The target is a nucleotidyltransferase from Flavobacteriales: MDYKIESKNIEHPLLKPVLEDLIPVFEKRGIKFYIIGAVARDIILDLHNEKSSRVTMDLDLAIAISHWDDFKNISVDILSLSNFTKDPNQQQRFLFREKFQVDIVPYGSIKDQDDKIYWPPDESFAMSVIGFEEAEQNLISINLDNELHFDIVSLEGVFLLKLFAWKDRFRKTSKDAEDLGFILNNYLHINRDISYTEPYNKVYDLEDFTELRAGAIILGIKLNEMLSNSPPVKAKVKSLLEEDLKIEESSKLFNQIIETNNNLKFDDVAEAIALIDEELS

The starting design is a 68-residue minibinder: SFFDFDPDGDSEEAFLEYLEELGDLSEADRAFANRILRHIRRAREQGASPGKSRAINYQLRTFAFRQQ

Structure prediction before any mutation:
């Protein structure tokens, strides 16, 4: 079932024109894609009548490919369109109308055993694509303006990908931690309809119920389901969370979350993360 | 309408009256309402911690919002 959104309600004025150009390219080649990152988050918020505090001009796509020729061929096709150019410095990056950044990240059988891809021809650029196969398991189908059909990552998938992105770049930016805290704050509210169904409704029996605690438990259950067929990735998530739980007040993750989310206290974040970790079996 | 749960008050009676005003409910909303009533009744019989009161209030607020 497709969830309907209207382009007038999304603060991405070039999103629809970009997708109008890109969807036929992917369909022609039989390549499946899904939207990740801030655009996916913002679409999810719109579905629940919420607004993001940040405006983004970027579009991030994940594509599943089995051979690097697939990426080469779609790149040729995209660059034959009148409004696209290639960013000279970033292997994944295209520009729509020379200003709207479009990143296309390939994953699938081209990755190594450590979930890394190496960009041809010299393979000097490595990129982690950990979590992309797992996030693909729980996509949300979108119908934009009754005209365009595409998939986006789930909110729990955003959380998963942001955890790994945070691990890679926390020294350079706190934006991933900011987004993680936003998800923690809003997870119950956004998922309130499923929260009333089994097994999620157990959160309403908690003696210490808060929206944050309940949301964390449900998020943990959803993450565990998403990672159920990927024990190595689940182990890496648990290791990341447990590392920060162990060092308590020294946690860079927890400190960045509270620095970027004024309503969250350190102990509340630590407890929410502990609850998520407990659900990852 | 939206209200705060009071374990010592008439929250069950108020919610039942609210349900009567709504009339027929979908199967999902009826199940949700029954779950809320069970929590209210349990809290009346056994007492409610601050956490259990917050859980009941959250459910009441979101039920009422769904009816708009």
């Amino acid at each position: 079932m497709d969830y309907k959104i209207e382009s007038k309600n999304i603060e991405h004025p070039l999103l629809k024109p970009v997708l109008e150009d890109l969807i036929p390219v992917f369909e022609k080649r039989g390549i499946k894609f899904y939207i990740i990152g801030a655009v996916a988050r913002d679409i999810i918020l719109d579905l629940h009548n919420e607004k993001s505090s940040r405006v983004t001009m970027d579009l991030d796509l994940a594509i599943a490919i089995s051979h690097w020729d697939d990426f080469k061929n779609i790149s040729v096709d995209i660059l034959s369109l009148s409004n696209f150019t290639k960013d000279p410095n970033q292997q994944q990056r295209f520009l729509f109308r020379e200003k709207f950044q479009v990143d296309i990240v390939p994953y699938g059988s081209i990755k190594d055993q450590d979930d890394k891809i190496y960009w041809p021809p010299d393979e000097s650029f490595a990129m982690s694509v950990i979590g992309f196969e797992e996030a693909e398991q729980n996509l949300i189908s979108i119908n934009l303006d009754n005209e365009l059909h595409f998939d986006i990552v789930s909110l729990e998938g955003v959380f998963l990908l942001k955890l790994f992105a945070w691990k890679d770049r926390f020294r350079k930016t706190s934006k991933d931690a900011e987004d993680l805290g936003f998800i923690l704050n809003n997870y119950l509210h956004i998922n309130r309809d499923i929260s009333y169904t089994e097994p999620y409704n157990k959160v309403y029996d908690l003696e210490d119920f808060t929206e944050l605690r309940a949301g964390a438990i449900i998020l943990g259950i959803k993450l565990n389901e998403m990672l159920s067929n990927s024990p190595p990735v689940k182990a890496k998530v648990k290791s990341l969370l447990e590392e920060d739980l162990k060092i308590e007040e020294s946690s860079k993750l927890f400190n960045q979350i509270i620095e970027t989310n004024n309503n969250l206290k350190f102990d509340d974040v630590a407890e929410a993360i502990a609850l998520i970790d407990e659900e990852l079996s | 309408s939206f209200f705060d749960f009071d374990p010592d008050g008439d929250s069950e009676e108020a919610f039942l009256e609210y349900l009567e005003e709504l009339g027929d409910l979908s199967e999902a909303d009826r199940a949700f309402a029954n779950r809320i009533l069970r929590h209210i009744r349990r809290a009346r019989e056994q007492g409610a911690s601050p956490g259990k009161s917050r859980a009941i209030n959250y459910q009441l607020r979101t039920f009422a919002f769904r009816q708009q």

The binder's second and third helices face a helix-and-loop patch of the target, with aromatic Tyr196, Tyr204 and Phe209 among charged residues such as Arg192, Asp205 and Glu211. Below, residues numbered up to 68 are the binder's and higher numbers are the target's. All structures and effects on binding are computed, not measured. The starting design is the current lead until a variant outscores it.

What happens with threonine in place of Tyr58, on the binder's third helix?

Result: Predicted affinity is lower. Tyrosine lies against Leu188, Tyr204, Phe209 and Glu211, whereas threonine reaches only the two aromatics. The shorter side chain probably leaves this broad surface underfilled.

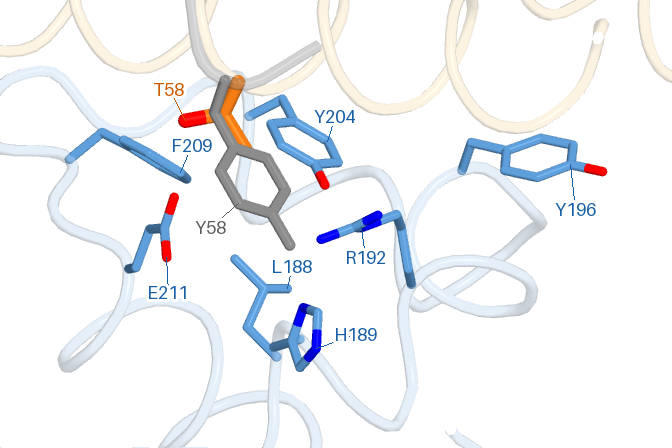
Threonine (orange) in place of Tyr58 (gray), with target residues including Leu188, Tyr204 and Phe209 in blue. These views use one predicted model apiece and draw its polar contacts as dashes; the text counts only contacts that most of the models share.

How does the design fare with leucine in place of Arg35, on the second helix, and tyrosine in place of Ala55, on the third?

Result: It scores about level, and the lead stays. Leucine trades arginine's contacts with Asn201 for packing against Tyr204, while tyrosine hydrogen-bonds to the Tyr204 backbone and still touches Phe209. The binder shifts, gaining an Arg38 salt bridge to Asp205 but loosening its hold on Glu207, changes that may cancel.

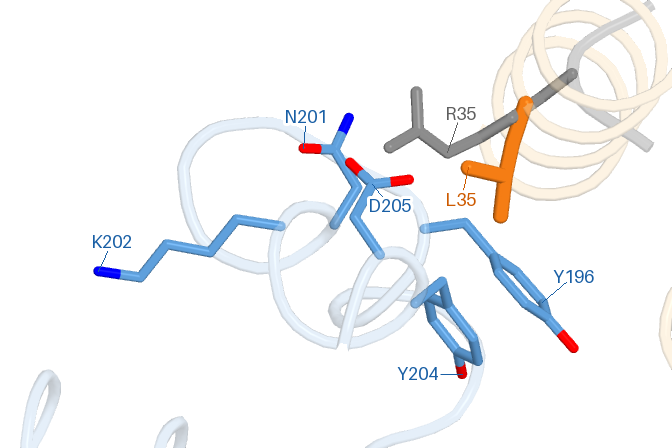
Leucine in place of Arg35, with Asn201, Tyr204 and Asp205.

What about tryptophan in place of Gly51, early in the third helix?

Result: The variant falls far behind in the prediction and cannot be placed reliably on the target. Glycine only grazes the loop from Leu206 to Phe209, but there may be too little room for a bulky double ring.

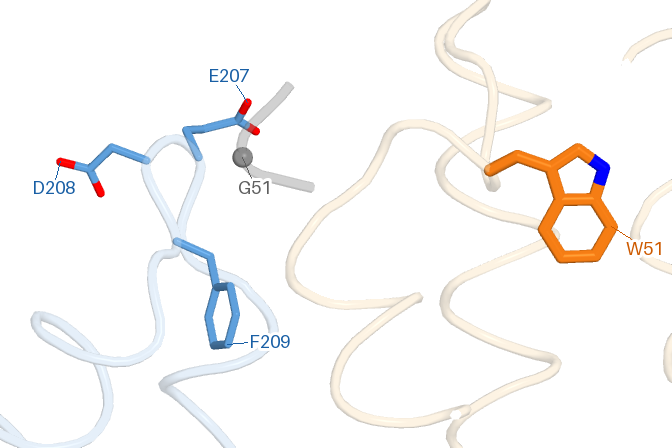
Tryptophan in place of Gly51, overlaid on the earlier pose beside Glu207, Asp208 and Phe209.

What follows from tryptophan in place of Arg54 and methionine in place of Thr62, both on the third helix?

Result: The modelled interface deteriorates sharply, leaving no dependable pose. In the lead, Arg54 rests on Phe209 and hydrogen-bonds to its backbone, while Thr62 touches Arg192 and hydrogen-bonds to Tyr196. Either swap could be responsible.

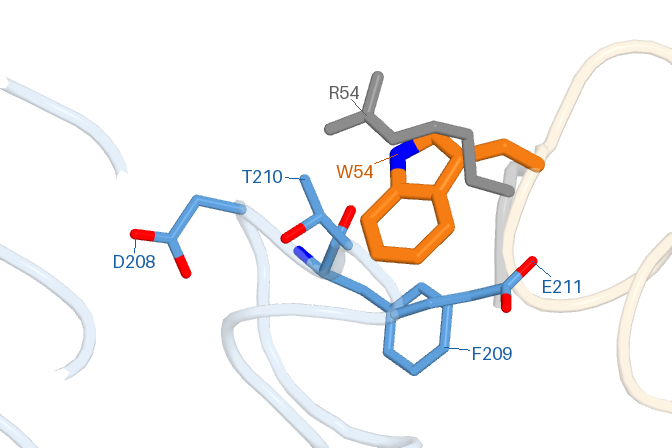
Tryptophan in place of Arg54, overlaid on the earlier pose near Asp208, Phe209 and Thr210.

What does phenylalanine in place of Tyr58 do?

Result: Predicted affinity is essentially unchanged, and the lead stands. Phenylalanine meets the same four target residues, suggesting that the ring matters more than the hydroxyl.

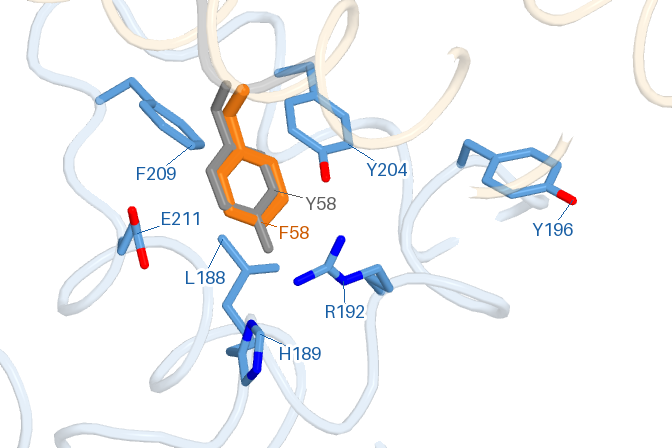
Phenylalanine in place of Tyr58, with Leu188, Tyr204, Phe209 and Glu211.

How do tyrosine in place of Arg54 and lysine in place of Arg66, near the binder's end, perform?

Result: The pair scores far below the lead, with no trustworthy docking. Arg54's hold on Phe209 and Arg66's salt bridge to Asp193 are both at stake. Since lysine keeps the charge, suspicion falls on the ring at 54, though this trial cannot separate them.

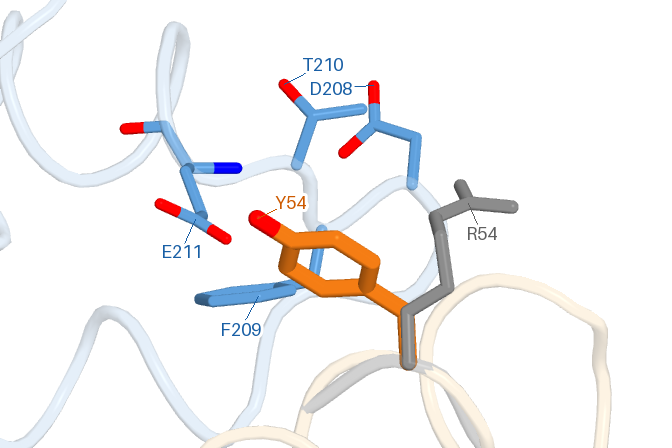
Tyrosine in place of Arg54, overlaid on the earlier pose near Phe209, Thr210 and Glu211.

And glutamine in place of Arg54?

Result: The prediction hardly moves, so the lead is retained. Glutamine still lies against Phe209 but loses the backbone hydrogen bond. Apparently neither that bond nor the positive charge is essential.

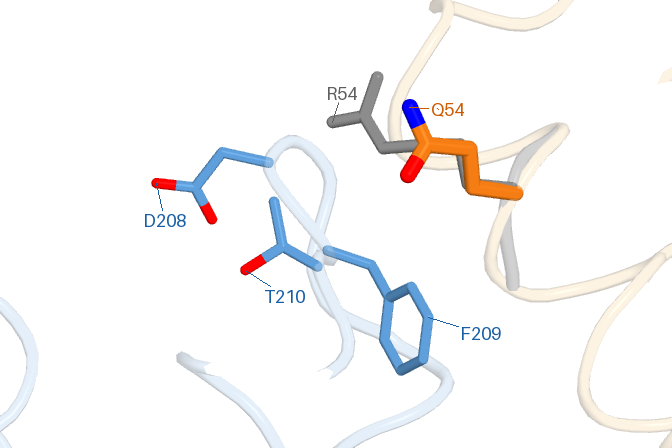
Glutamine in place of Arg54, with Asp208, Phe209 and Thr210.

What comes of lysine in place of Arg35 together with phenylalanine in place of Tyr58?

Result: This design comes out ahead in the prediction and becomes the current lead. Lysine gives up the hydrogen bond to Asn201, keeps touching it and forms a salt bridge with Asp205. Phenylalanine adds Arg192 to its contacts, and Asp29 gains a hydrogen bond to Tyr196. Phenylalanine alone made little difference, so the gain probably comes from lysine or the pairing.

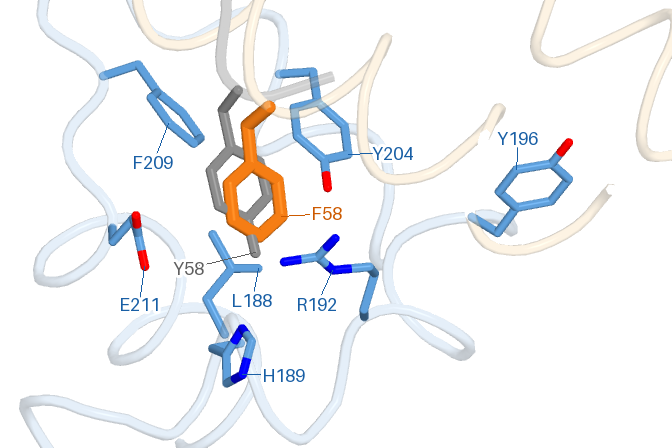
Phenylalanine in place of Tyr58, with Leu188, Arg192, Tyr204 and Phe209.

What is the effect of methionine in place of Gln59, on the third helix?

Result: The modelled interface improves, and the swap is carried forward. Both side chains press against Tyr204, but nonpolar methionine plausibly suits the ring better than an amide does. The binder's His39 also exchanges packing on Asp205 for a hydrogen bond to the Tyr204 backbone.

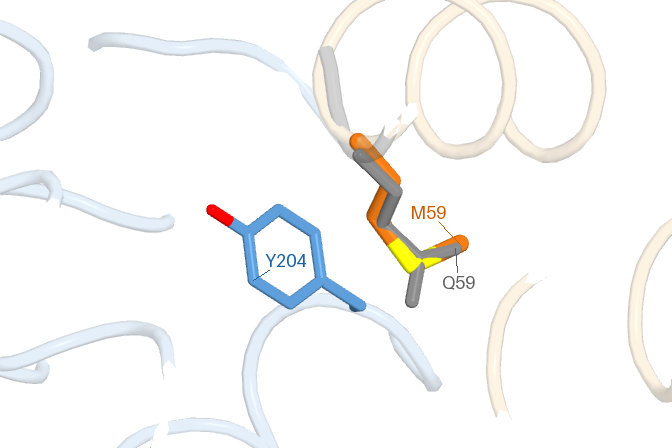
Methionine in place of Gln59, beside Tyr204.

What happens with glutamate in place of Lys35, histidine in place of loop residue Ser49 and methionine in place of Phe63?

Result: Predicted affinity is much lower. Glutamate loses the Asp205 salt bridge and only brushes Asn201. The other two positions, marginal before, make no lasting contact, and Asp29 and His39 lose hydrogen bonds. Charge reversal near acidic Asp205 is a plausible cause, though it is not tested alone.

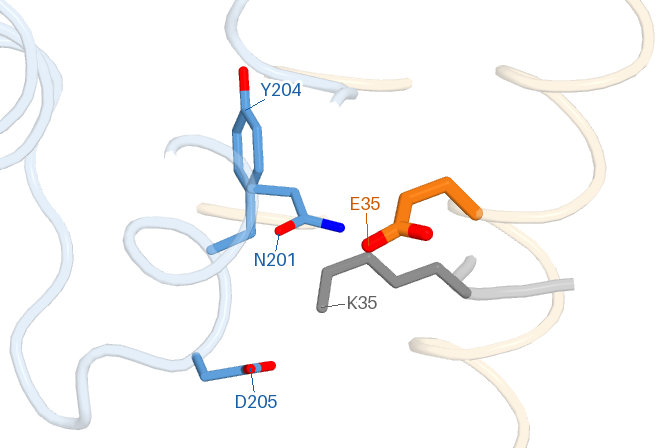
Glutamate in place of Lys35, with Asn201, Tyr204 and Asp205.

What about phenylalanine in place of Arg54, valine in place of Phe58 and proline in place of Arg66?

Result: The variant scores far below the current lead and finds no reliable pose. The swaps remove arginines that pair with Asp208 and Asp193, along with the ring spanning Leu188, Tyr204 and Phe209. Proline may also disrupt the helix, so no single culprit emerges.

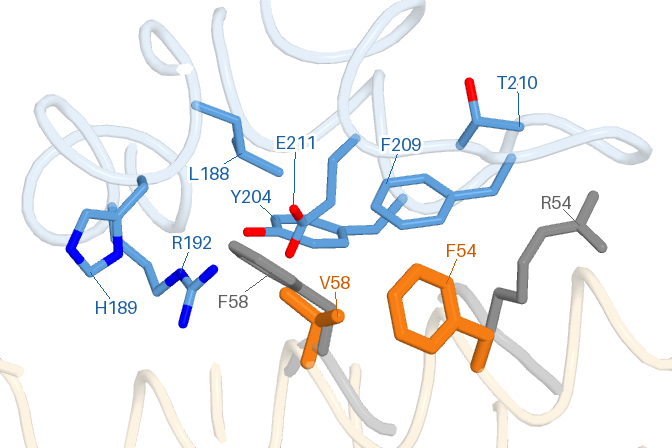
Valine in place of Phe58 and phenylalanine in place of Arg54, with Leu188, Tyr204 and Phe209.

How does the design respond to valine in place of Ala28, on the second helix, with aspartate in place of Arg61 and arginine in place of Phe65, on the third?

Result: It scores above the current lead and replaces it. Valine keeps alanine's contact with Tyr196. Aspartate forms a salt bridge with Arg192, which the like-charged Arg61 only skimmed. Arg65 leans on Arg192 despite their shared charge, where phenylalanine had no stable contact. The salt bridge is an appealing explanation, but the credit belongs to the set.

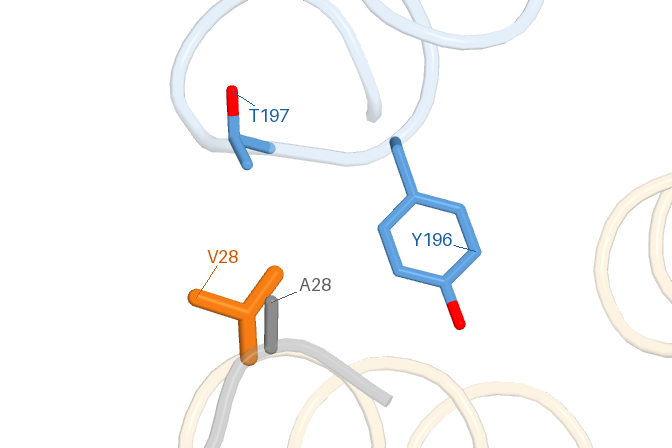
Valine in place of Ala28, with Tyr196 and Thr197.

What does tyrosine in place of Phe58 do in this setting?

Result: The two score about the same, and phenylalanine stays. Tyrosine adds a hydrogen bond to Arg192 and loses contact with His189. Again, either ring seems to serve.

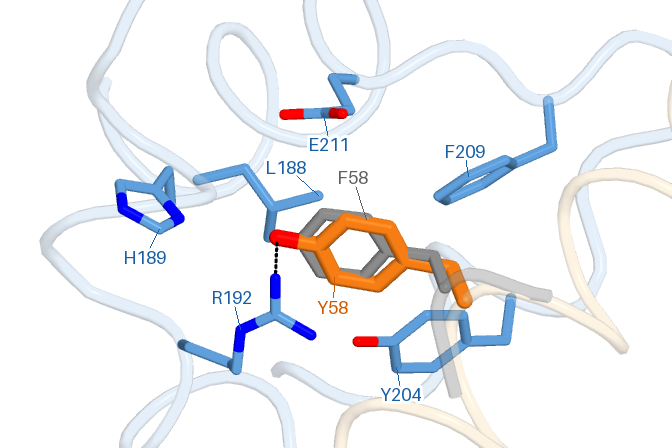
Tyrosine in place of Phe58, with His189, Arg192, Tyr204 and Phe209.

What follows from tyrosine in place of His39, on the second helix, serine in place of Ala55 and glutamate in place of Arg65?

Result: The modelled interface deteriorates badly. Tyrosine gains contacts with Leu206 and Phe209 but loses histidine's hydrogen bond to Asp205. Serine no longer touches Tyr204, and Arg54 lets go of Phe209. These losses may outweigh glutamate's new salt bridge with Arg192.

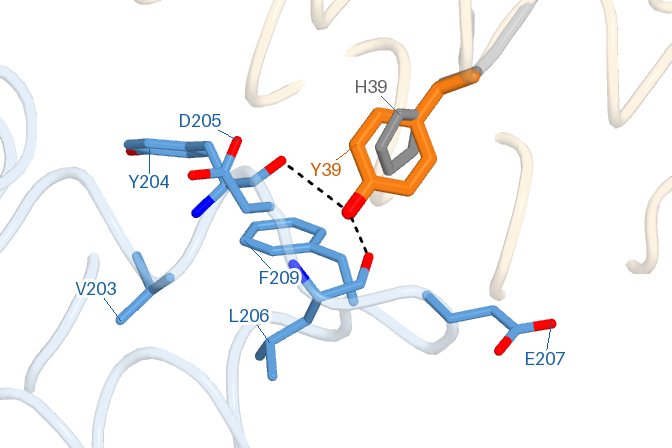
Tyrosine in place of His39, the old binder overlaid on the new pose, with Tyr204, Asp205 and Phe209.

How does glutamate in place of Arg54 fare?

Result: Predicted affinity holds roughly steady, and arginine is kept. Glutamate lies against Phe209 and Thr210 and hydrogen-bonds to the Glu211 backbone, perhaps offsetting repulsion from that residue's acidic side chain.

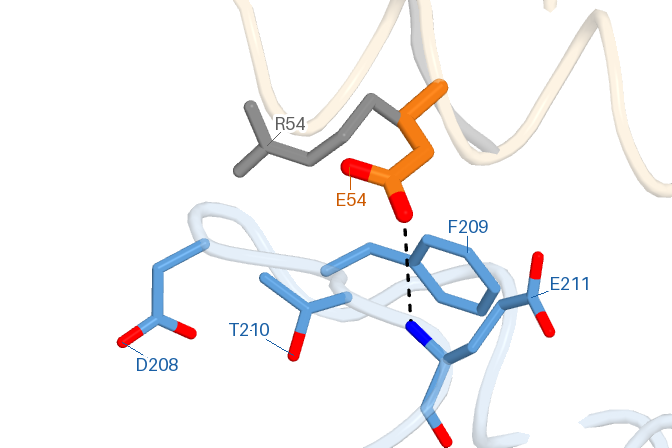
Glutamate in place of Arg54, with Phe209, Thr210 and Glu211.

What comes of histidine in place of Lys35, tyrosine in place of Gly51 and methionine in place of Arg54?

Result: The trio comes out behind in the prediction. Histidine hydrogen-bonds to the Asn201 backbone but forfeits the Asp205 salt bridge. Tyrosine settles against Asp208, Phe209 and Thr210, so a ring at 51 can fit. Methionine keeps the Phe209 packing without the hydrogen bond, and His39 loses its bond to Tyr204. The added packing seemingly fails to repay the polar losses.

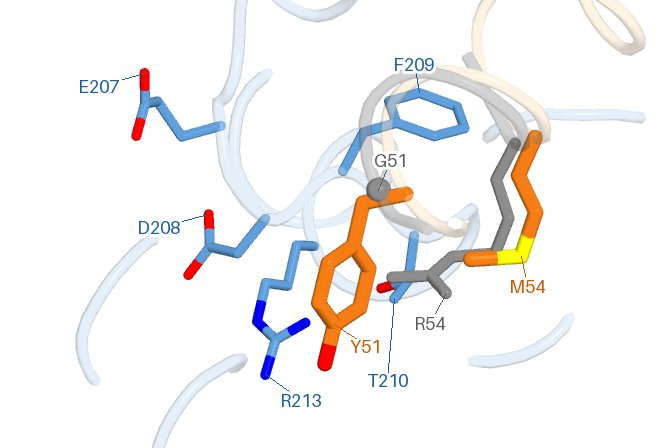
Tyrosine in place of Gly51 and methionine in place of Arg54, with Asp208, Phe209 and Thr210.

What happens with glutamate in place of Ala55?

Result: Predicted affinity is far lower. Alanine nestles against Tyr204 and Phe209. Glutamate leaves Tyr204 and sits close to like-charged Glu211, hydrogen-bonding to its backbone, while Arg54 loses Phe209 and His39 loses its bond to Asp205. A charge probably suits this aromatic spot poorly, although tyrosine was tolerated here alongside another swap.

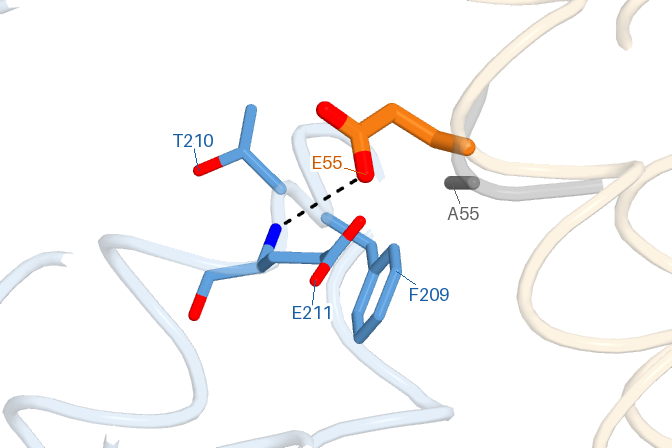
Glutamate in place of Ala55, the old binder overlaid on the new pose, with Phe209, Thr210 and Glu211.

The best design overall carries Val28, Lys35, Phe58, Met59, Asp61 and Arg65. It scores far above the start, and its interface is predicted with confidence.

Its sequence is: SFFDFDPDGDSEEAFLEYLEELGDLSEVDRAFANKILRHIRRAREQGASPGKSRAINFMLDTFARRQQ

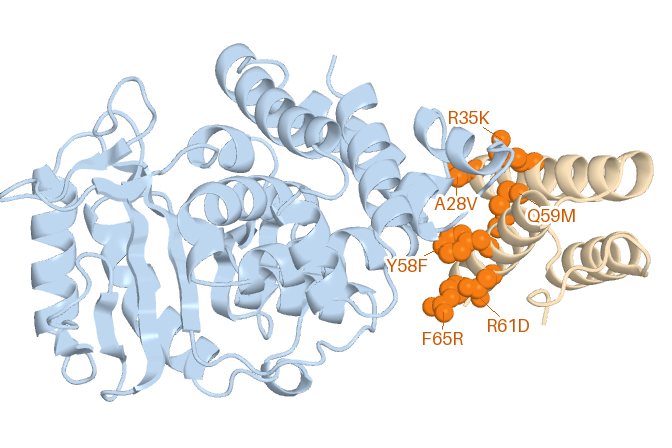
The final complex, with the target pale blue, the binder pale orange and the changed side chains as orange spheres.

For this target, the predictions favor a largely nonpolar center over Tyr204 and Phe209: phenylalanine or tyrosine at binder position 58, methionine at 59 and alanine at 55. Val28, Asp29, Phe32 and Thr62 cover Tyr196. Around the edge they favor complementary polar groups, with Lys35 and His39 facing Asp205 and Asp61 facing Arg192, though none of these three is tested alone. Position 54 accepts arginine, glutamine or glutamate, all flexible chains that lie against Phe209.

The predictions disfavor a short side chain at 58, tryptophan at 51 and glutamate at 55. Rings at 54 and glutamate at 35 also look risky, but that evidence comes only from combined swaps.